Nanobody variants against a Bacteroidales DUF4248 domain-containing protein

The nanobody covered a patch of helices and adjoining loops on a DUF4248 domain-containing protein from Bacteroidales. This surface included a tryptophan, two glutamates and the exposed backbone near the C-terminal end of the sequence. All structures and binding effects described here were computed, and however plausible, they were not measured.

Target sequence: MQFPYTSLTKTELAQLYLPEFTAAVARRKLNVWIARNRQLTDCLQQTGYSSRLHLLTPAQVKCIVHYLGEP

Starting nanobody: QLQLVESGGGLVQPGGSLRLSCEASGFIFSLGNMGWYRQAPGKQRELVAFILSGDITDYADSVKGRFTISRDNAKNTVYLQMNSLRPEDTAIYYCAKQRPGGHLKAAQGYAYWGKGTPVTVSS

Predicted complex (target, then binder):
């Protein structure tokens, strides 16, 4: 089953990847994962992404899932 | 065609150490996201550790503090340093490369697999 590329908050997506952490910790860790992945950062740059965004567009979710994998 | 070849397994006493290597050869642009899995007889294959682009790592709870995943991109090689080995670590250890968009922690998210290297921890 393909992961649905719908809008999600960054916190919601982070908790899907890291359900064992609190919302704040999971979001900080996801920010680090993104920042260290140059190809992912390049993909997101084309979408108007910033690390301060709360809500991710479907295009941004697609970038993240492509380079990190499905949660 | 991409091949993953594991090495470094063997017989070791409890408390001992082994270093596994996984060399990628053939057509490859980069290692990308890689993982180590293990399978004991009669059990399902389980994730041991993964390493993402940017050297983000994570581990199964059962090996945290004892195992360390790392890589050398110049050699297209991923390593698993296994310290303080226990009999329950006995398994065949597999190196795997994640397919783009595959599940991060599920074995089905990994498309390329080595043949495995056996590790036996016994007195």
């Amino acid at each position: 089953m393909q992961f649905p590329y719908t809008s999600l908050t960054k916190t919601e997506l982070a908790q899907l990847y890291l359900p064992e952490f609190t919302a704040a910790v999971a979001r900080r860790k996801l920010n680090v994962w993104i920042a260290r992945n140059r190809q992912l950062t390049d993909c997101l740059q084309q979408t108007g992404y910033s690390s301060r965004l709360h809500l991710l567009t479907p295009a941004q979710v697609k970038c993240i899932v492509h380079y990190l994998g499905e949660p | 065609q991409l091949q993953l070849v594991e090495s470094g397994g063997g017989l070791v006493q409890p408390g001992g150490s082994l270093r596994l290597s996984c060399e990628a050869s053939g057509f490859i642009f980069s290692l990308g996201n890689m993982g180590w899995y293990r399978q004991a007889p009669g059990k399902q294959r389980e994730l041991v550790a993964f390493i993402l682009s940017g050297d983000i790592t994570d581990y199964a709870d059962s090996v945290k503090g004892r195992f360390t995943i790392s890589r050398d991109n110049a050699k297209n090689t991923v390593y698993l340093q296994m310290n303080s080995l226990r009999p329950e670590d006995t398994a065949i250890y597999y190196c795997a490369k994640q397919r783009p968009g595959g599940h991060l922690k599920a074995a089905q998210g990994y498309a390329y697999w080595g043949k495995g290297t056996p590790v036996t921890v016994s007195s």

Residues were numbered sequentially along each chain, not by an antibody scheme. Each step was made from the best design so far and compared with it, and edits were carried forward only where stated.

Step 1 was I56M+G102V. Binder I56, in CDR2, lay against target W33 and R36, while G102, in CDR3, shared a backbone hydrogen bond with target E70. The pair was expected to reduce affinity. The variant could not be placed reliably on the target, so its contacts were unknown, but branched valine may have distorted the backbone pairing.

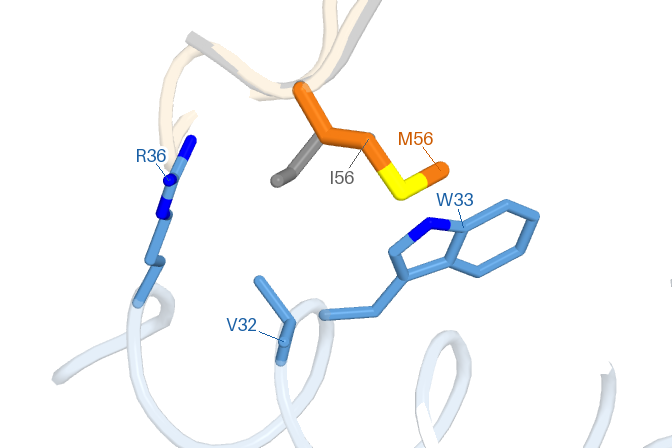
I56M overlaid on the earlier pose, with the old side chain gray, the new one orange, and target V32, W33 and R36 blue. These views use one predicted model apiece and draw its polar contacts as dashes; the text counts only contacts that most of the models share.

In step 2, S53P+K105R changed a CDR2 serine that grazed target R36 and N37 and a CDR3 lysine hydrogen-bonded to the backbone of target Y17. Affinity was expected to fall. No dependable complex emerged, and this step alone could not separate the two edits.

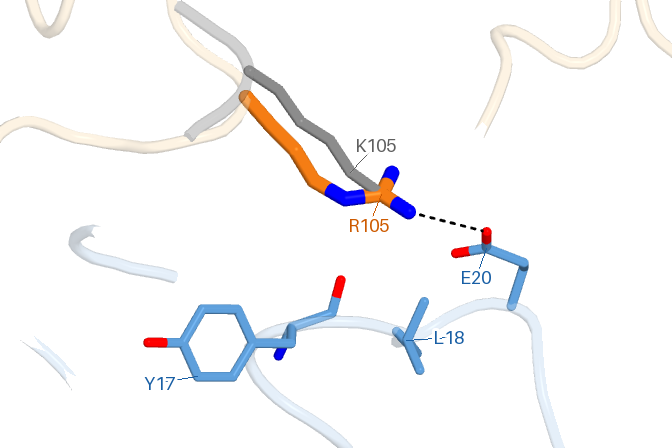
K105R beside target Y17, L18 and E20.

Step 3, L52F+S53A, replaced the CDR2 leucine resting on target W33 and the lightly engaged serine next to it. This was expected to reduce affinity. The binding mode was uncertain, though phenylalanine may have been too bulky beside the tryptophan.

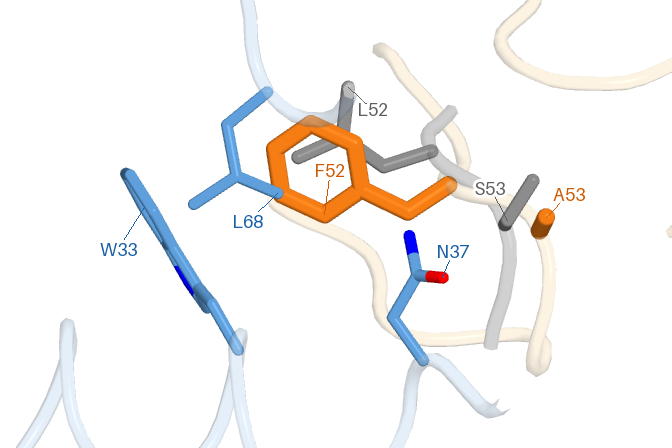
L52F+S53A with target W33, N37 and L68.

Step 4 introduced D58N+H103P. Binder D58, in CDR2, sat near the similarly negative target E20, and H103, in CDR3, leaned on target E70. Reduced affinity was expected, and no clear pose was obtained. Any relief of charge repulsion may have been outweighed by proline constraining CDR3.

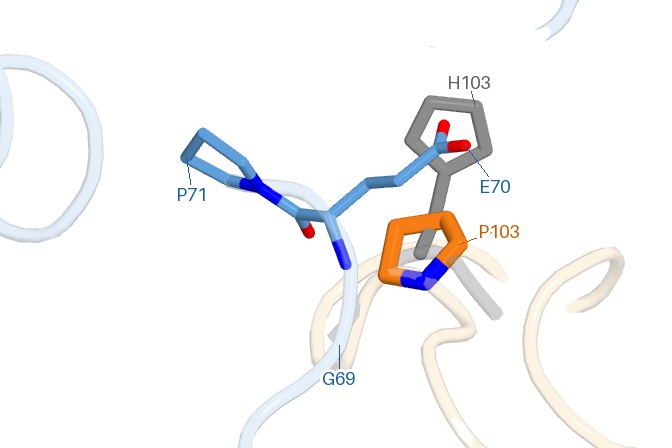
H103P on the earlier pose, near target G69, E70 and P71.

With L52Y+K105Q, step 5 altered the contacts to target W33 and the Y17 backbone. The edits were expected to reduce affinity and left the interface unresolved. Either an oversized ring or the lost positive charge could have been responsible.

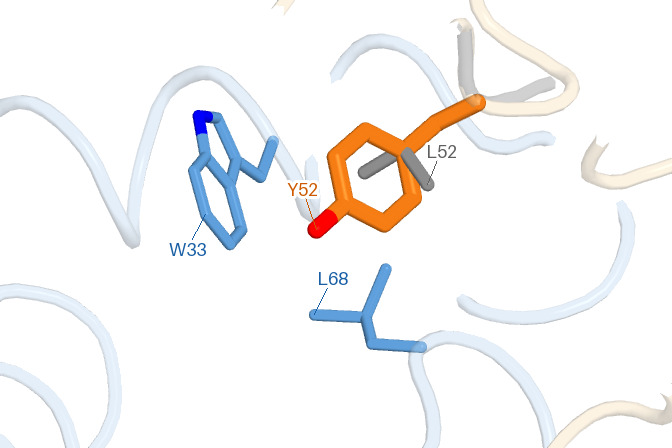
L52Y on the earlier pose, beside target W33 and L68.

Step 6 made S53P alone, at the serine that skimmed target R36 and N37. It was expected to reduce affinity, with no reliable placement. Proline removes a backbone NH and restricts the chain, so it probably disturbed the shape of CDR2, which could also account for step 2.

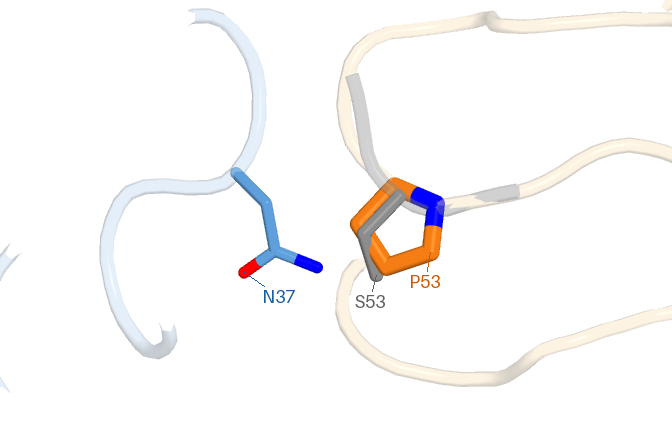
S53P on the earlier pose, next to target N37.

Step 7, S53Y+G102Q, changed the same serine and the glycine paired with target E70. The expectation was lower affinity. No trustworthy contacts were available, although either larger side chain might have crowded the interface.

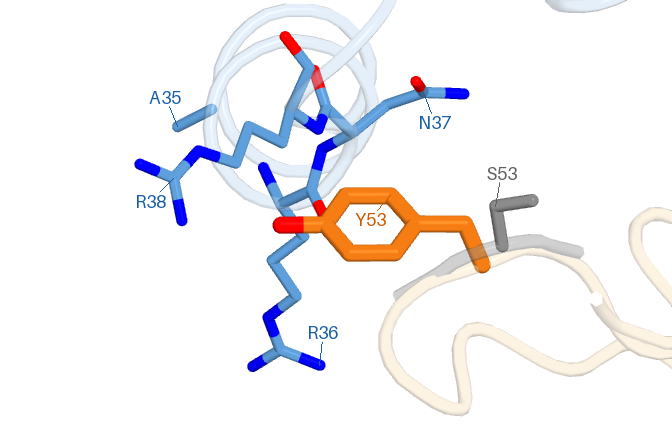
S53Y on the earlier pose, with target A35, R36, N37 and R38.

Step 8 combined two CDR3 edits, Q98V+L104F. Binder Q98 brushed target L68 and G69, whereas L104 nestled against Y17 and W33 and formed a backbone hydrogen bond with E70. The combination was expected to reduce affinity. Its pose was unsettled, perhaps because a rigid ring fitted poorly in the leucine's place.

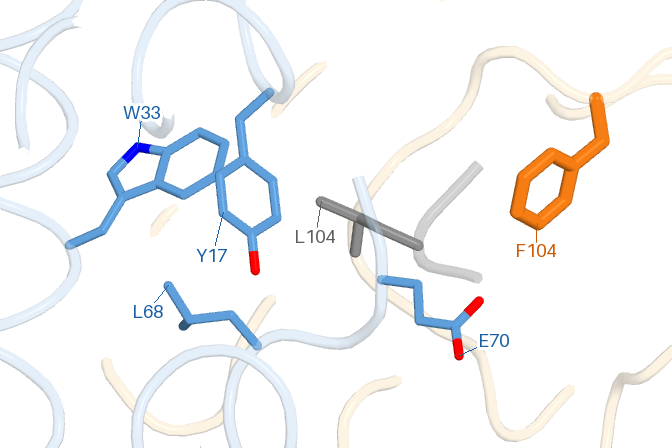
L104F on the earlier pose, among target Y17, W33, L68 and E70.

In step 9 the edits were N33I+G101F. Binder N33, in CDR1, hydrogen-bonded to the backbone of target Y67, and G101 paired its backbone with that of target H66. Affinity was expected to drop, and the complex was poorly defined. Isoleucine cannot form a side-chain hydrogen bond, and phenylalanine may have obstructed the close approach that glycine allowed.

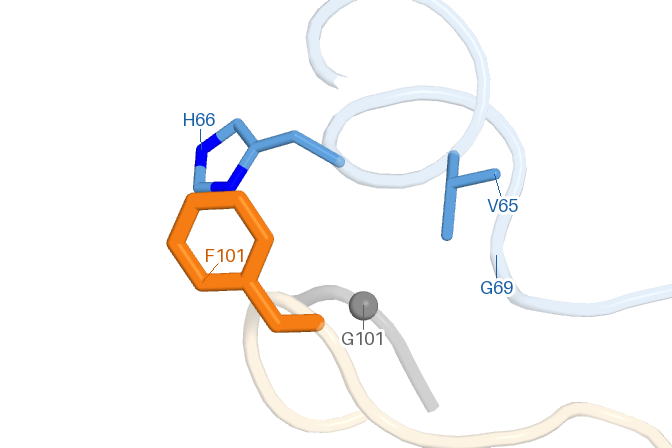
G101F on the earlier pose, by target V65, H66 and G69.

Step 10, G102K+L104Y, replaced both residues whose backbones bonded to target E70. Together they were expected to reduce affinity. No convincing arrangement was found, possibly because added bulk pushed CDR3 out of register.

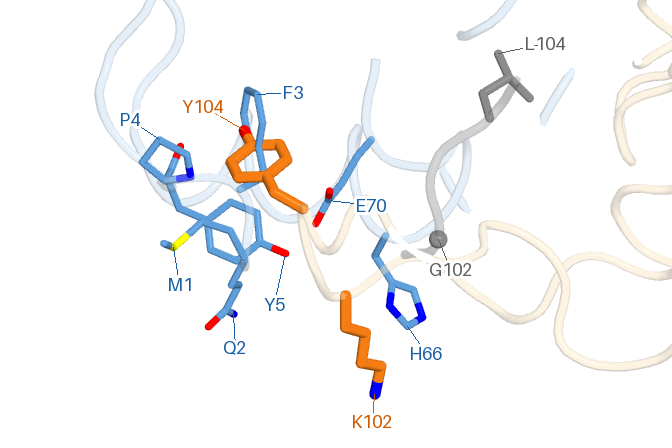
G102K+L104Y on the earlier pose, with target M1 to Y5, H66 and E70.

Step 11 applied Q98G+H103P to the glutamine near target L68 and G69 and the histidine against E70. Reduced affinity was the expected result, without a dependable pose. Glycine loosens a backbone and proline stiffens it, so either could have reshaped the loop.

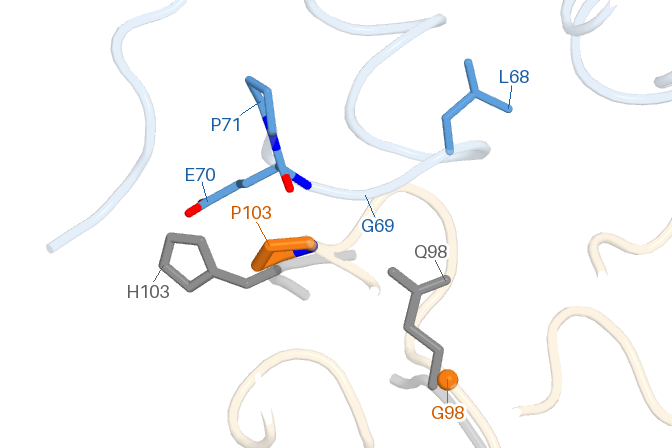
Q98G+H103P on the earlier pose, along target L68, G69, E70 and P71.

Step 12 was the single edit D58I, at the aspartate close to target E20. It was expected to reduce affinity even though it removed a pairing of like charges. The variant's position was uncertain, and the contacts did not explain the loss.

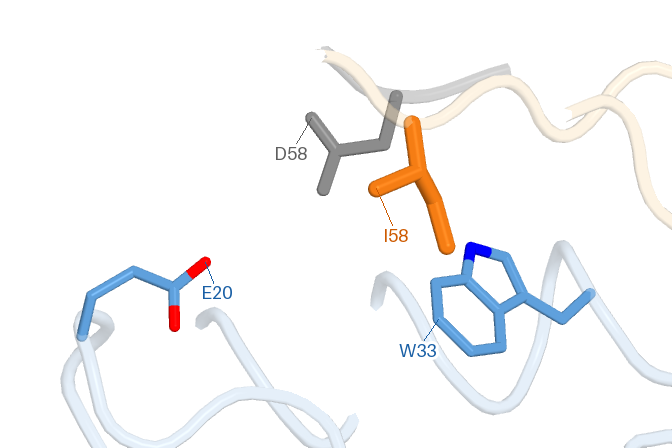
D58I on the earlier pose, near target E20 and W33.

In step 13, N33D+H103N changed the asparagine bonded to the target Y67 backbone and the histidine resting on E70. These edits were expected to lower affinity, and no interface could be assigned. Aspartate lacks asparagine's hydrogen-bond donor, which may have mattered, as may the smaller side chain at 103.

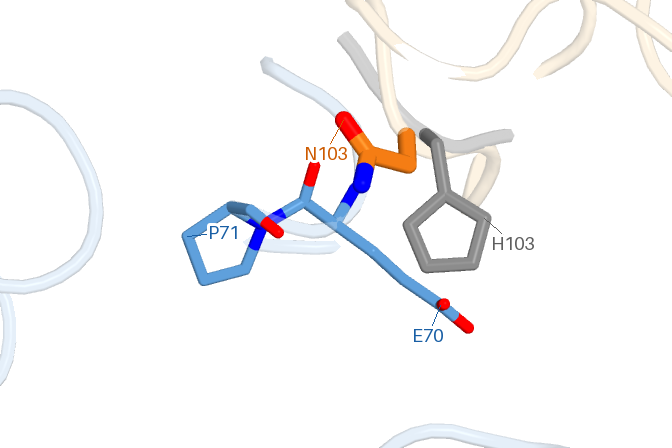
H103N on the earlier pose, beside target E70 and P71.

Step 14, I56Y+G101N, involved the isoleucine against target W33 and R36 and the glycine bonded to H66. The variant was expected to have reduced affinity. It had no well-defined pose, leaving altered packing and lost glycine flexibility as possible causes.

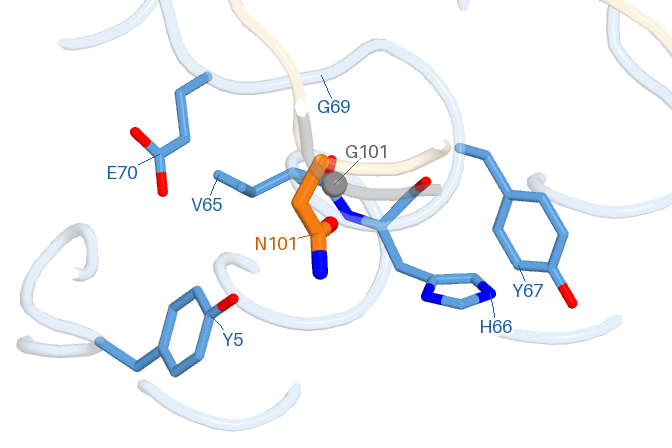
G101N on the earlier pose, with target Y5, V65, H66, Y67, G69 and E70.

Step 15 made H103K alone, at the histidine lying on target E70. This edit was expected to enhance affinity greatly, and the variant became the best design so far. Binder K103 kept the contact with E70 and also reached target P71. A long, flexible, positive side chain probably suited this acidic spot, although no salt bridge was identified.

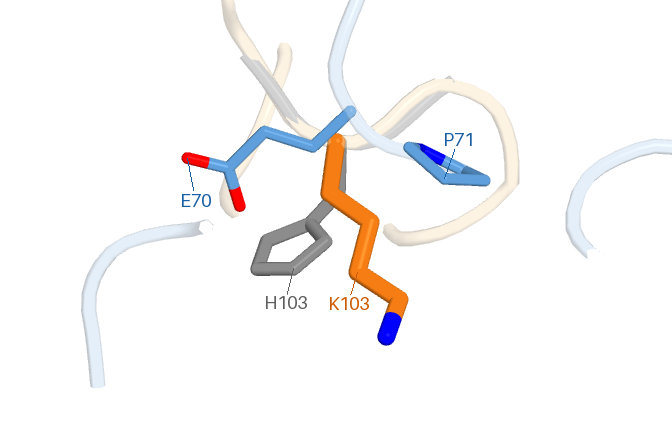
H103K with target E70 and P71.

Step 16 added S53I+K105R to the design carrying K103. The serine had only light contact with target R36 and N37, and the lysine at 105 bonded to the Y17 backbone. Enhanced affinity was expected, and both edits were carried forward. Binder I53 now packed against target N37, R105 preserved the bond to Y17, and the backbone of binder G54 gained a hydrogen bond to target R36. Packing was lost between binder F50 and target W33, and between binder K103 and target P71. The new contacts suggested a better-seated CDR2, but neither edit was tested alone, so the gain belonged to the pair.

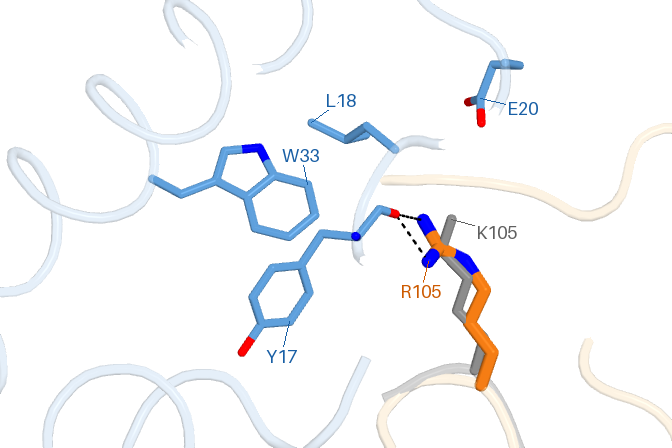
K105R with target Y17, L18, E20 and W33.

Step 17, I53A+L104I, changed the isoleucine against target N37 and the leucine that touched Y17 and W33 and bonded to E70. It was expected to reduce affinity sharply and was not kept. No reliable complex was obtained. Alanine may have been too short to pack against N37, and branching nearer the backbone at 104 may have spoiled the fit against the aromatic rings.

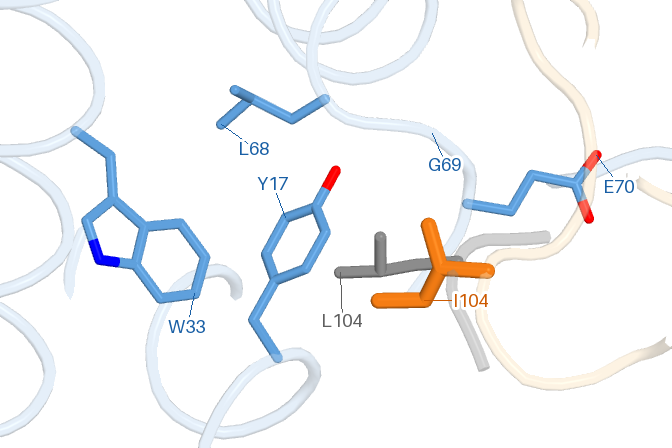
L104I among target Y17, W33, L68, G69 and E70.

The best design overall came from step 16. It carried S53I+H103K+K105R and was expected to have far higher affinity than the starting nanobody, with a confidently predicted interface.

Final nanobody: QLQLVESGGGLVQPGGSLRLSCEASGFIFSLGNMGWYRQAPGKQRELVAFILIGDITDYADSVKGRFTISRDNAKNTVYLQMNSLRPEDTAIYYCAKQRPGGKLRAAQGYAYWGKGTPVTVSS

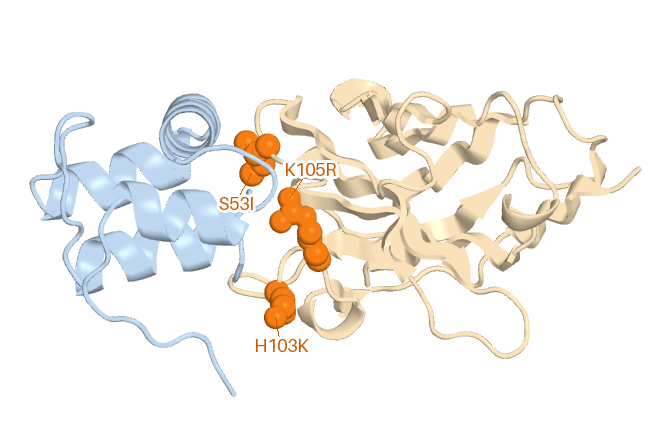
The whole final complex, with the target pale blue, the binder pale orange and the side chains changed by S53I+H103K+K105R as orange spheres.

Taken together, the predictions favored a binder whose CDR3 ran along the target's exposed backbone. Binder G101 paired with target H66, and G102 and L104 paired with E70. In the final complex, binder N33 and Q98 also bonded to the backbones of target Y67 and L68, respectively, and binder P100 rested on H66. Lysine at 103, against target E70, was the best-supported preference, because its benefit was seen in isolation. The favored design also presented aliphatic side chains to the target's aromatic rings, with L52 and I56 on W33 and L104 on both Y17 and W33. Isoleucine at 53, against target N37, was favored together with arginine at 105, bonded to the Y17 backbone.

The predictions argued directly against proline at binder position 53 and isoleucine at 58, where aspartate remained despite its nearness to target E20. With less certainty, since these edits came only in pairs, they disfavored replacing N33, Q98, G101 or G102, placing aromatic rings at 52, 53, 56 or 104, and using alanine at 53, proline or asparagine at 103, isoleucine at 104 or glutamine at 105.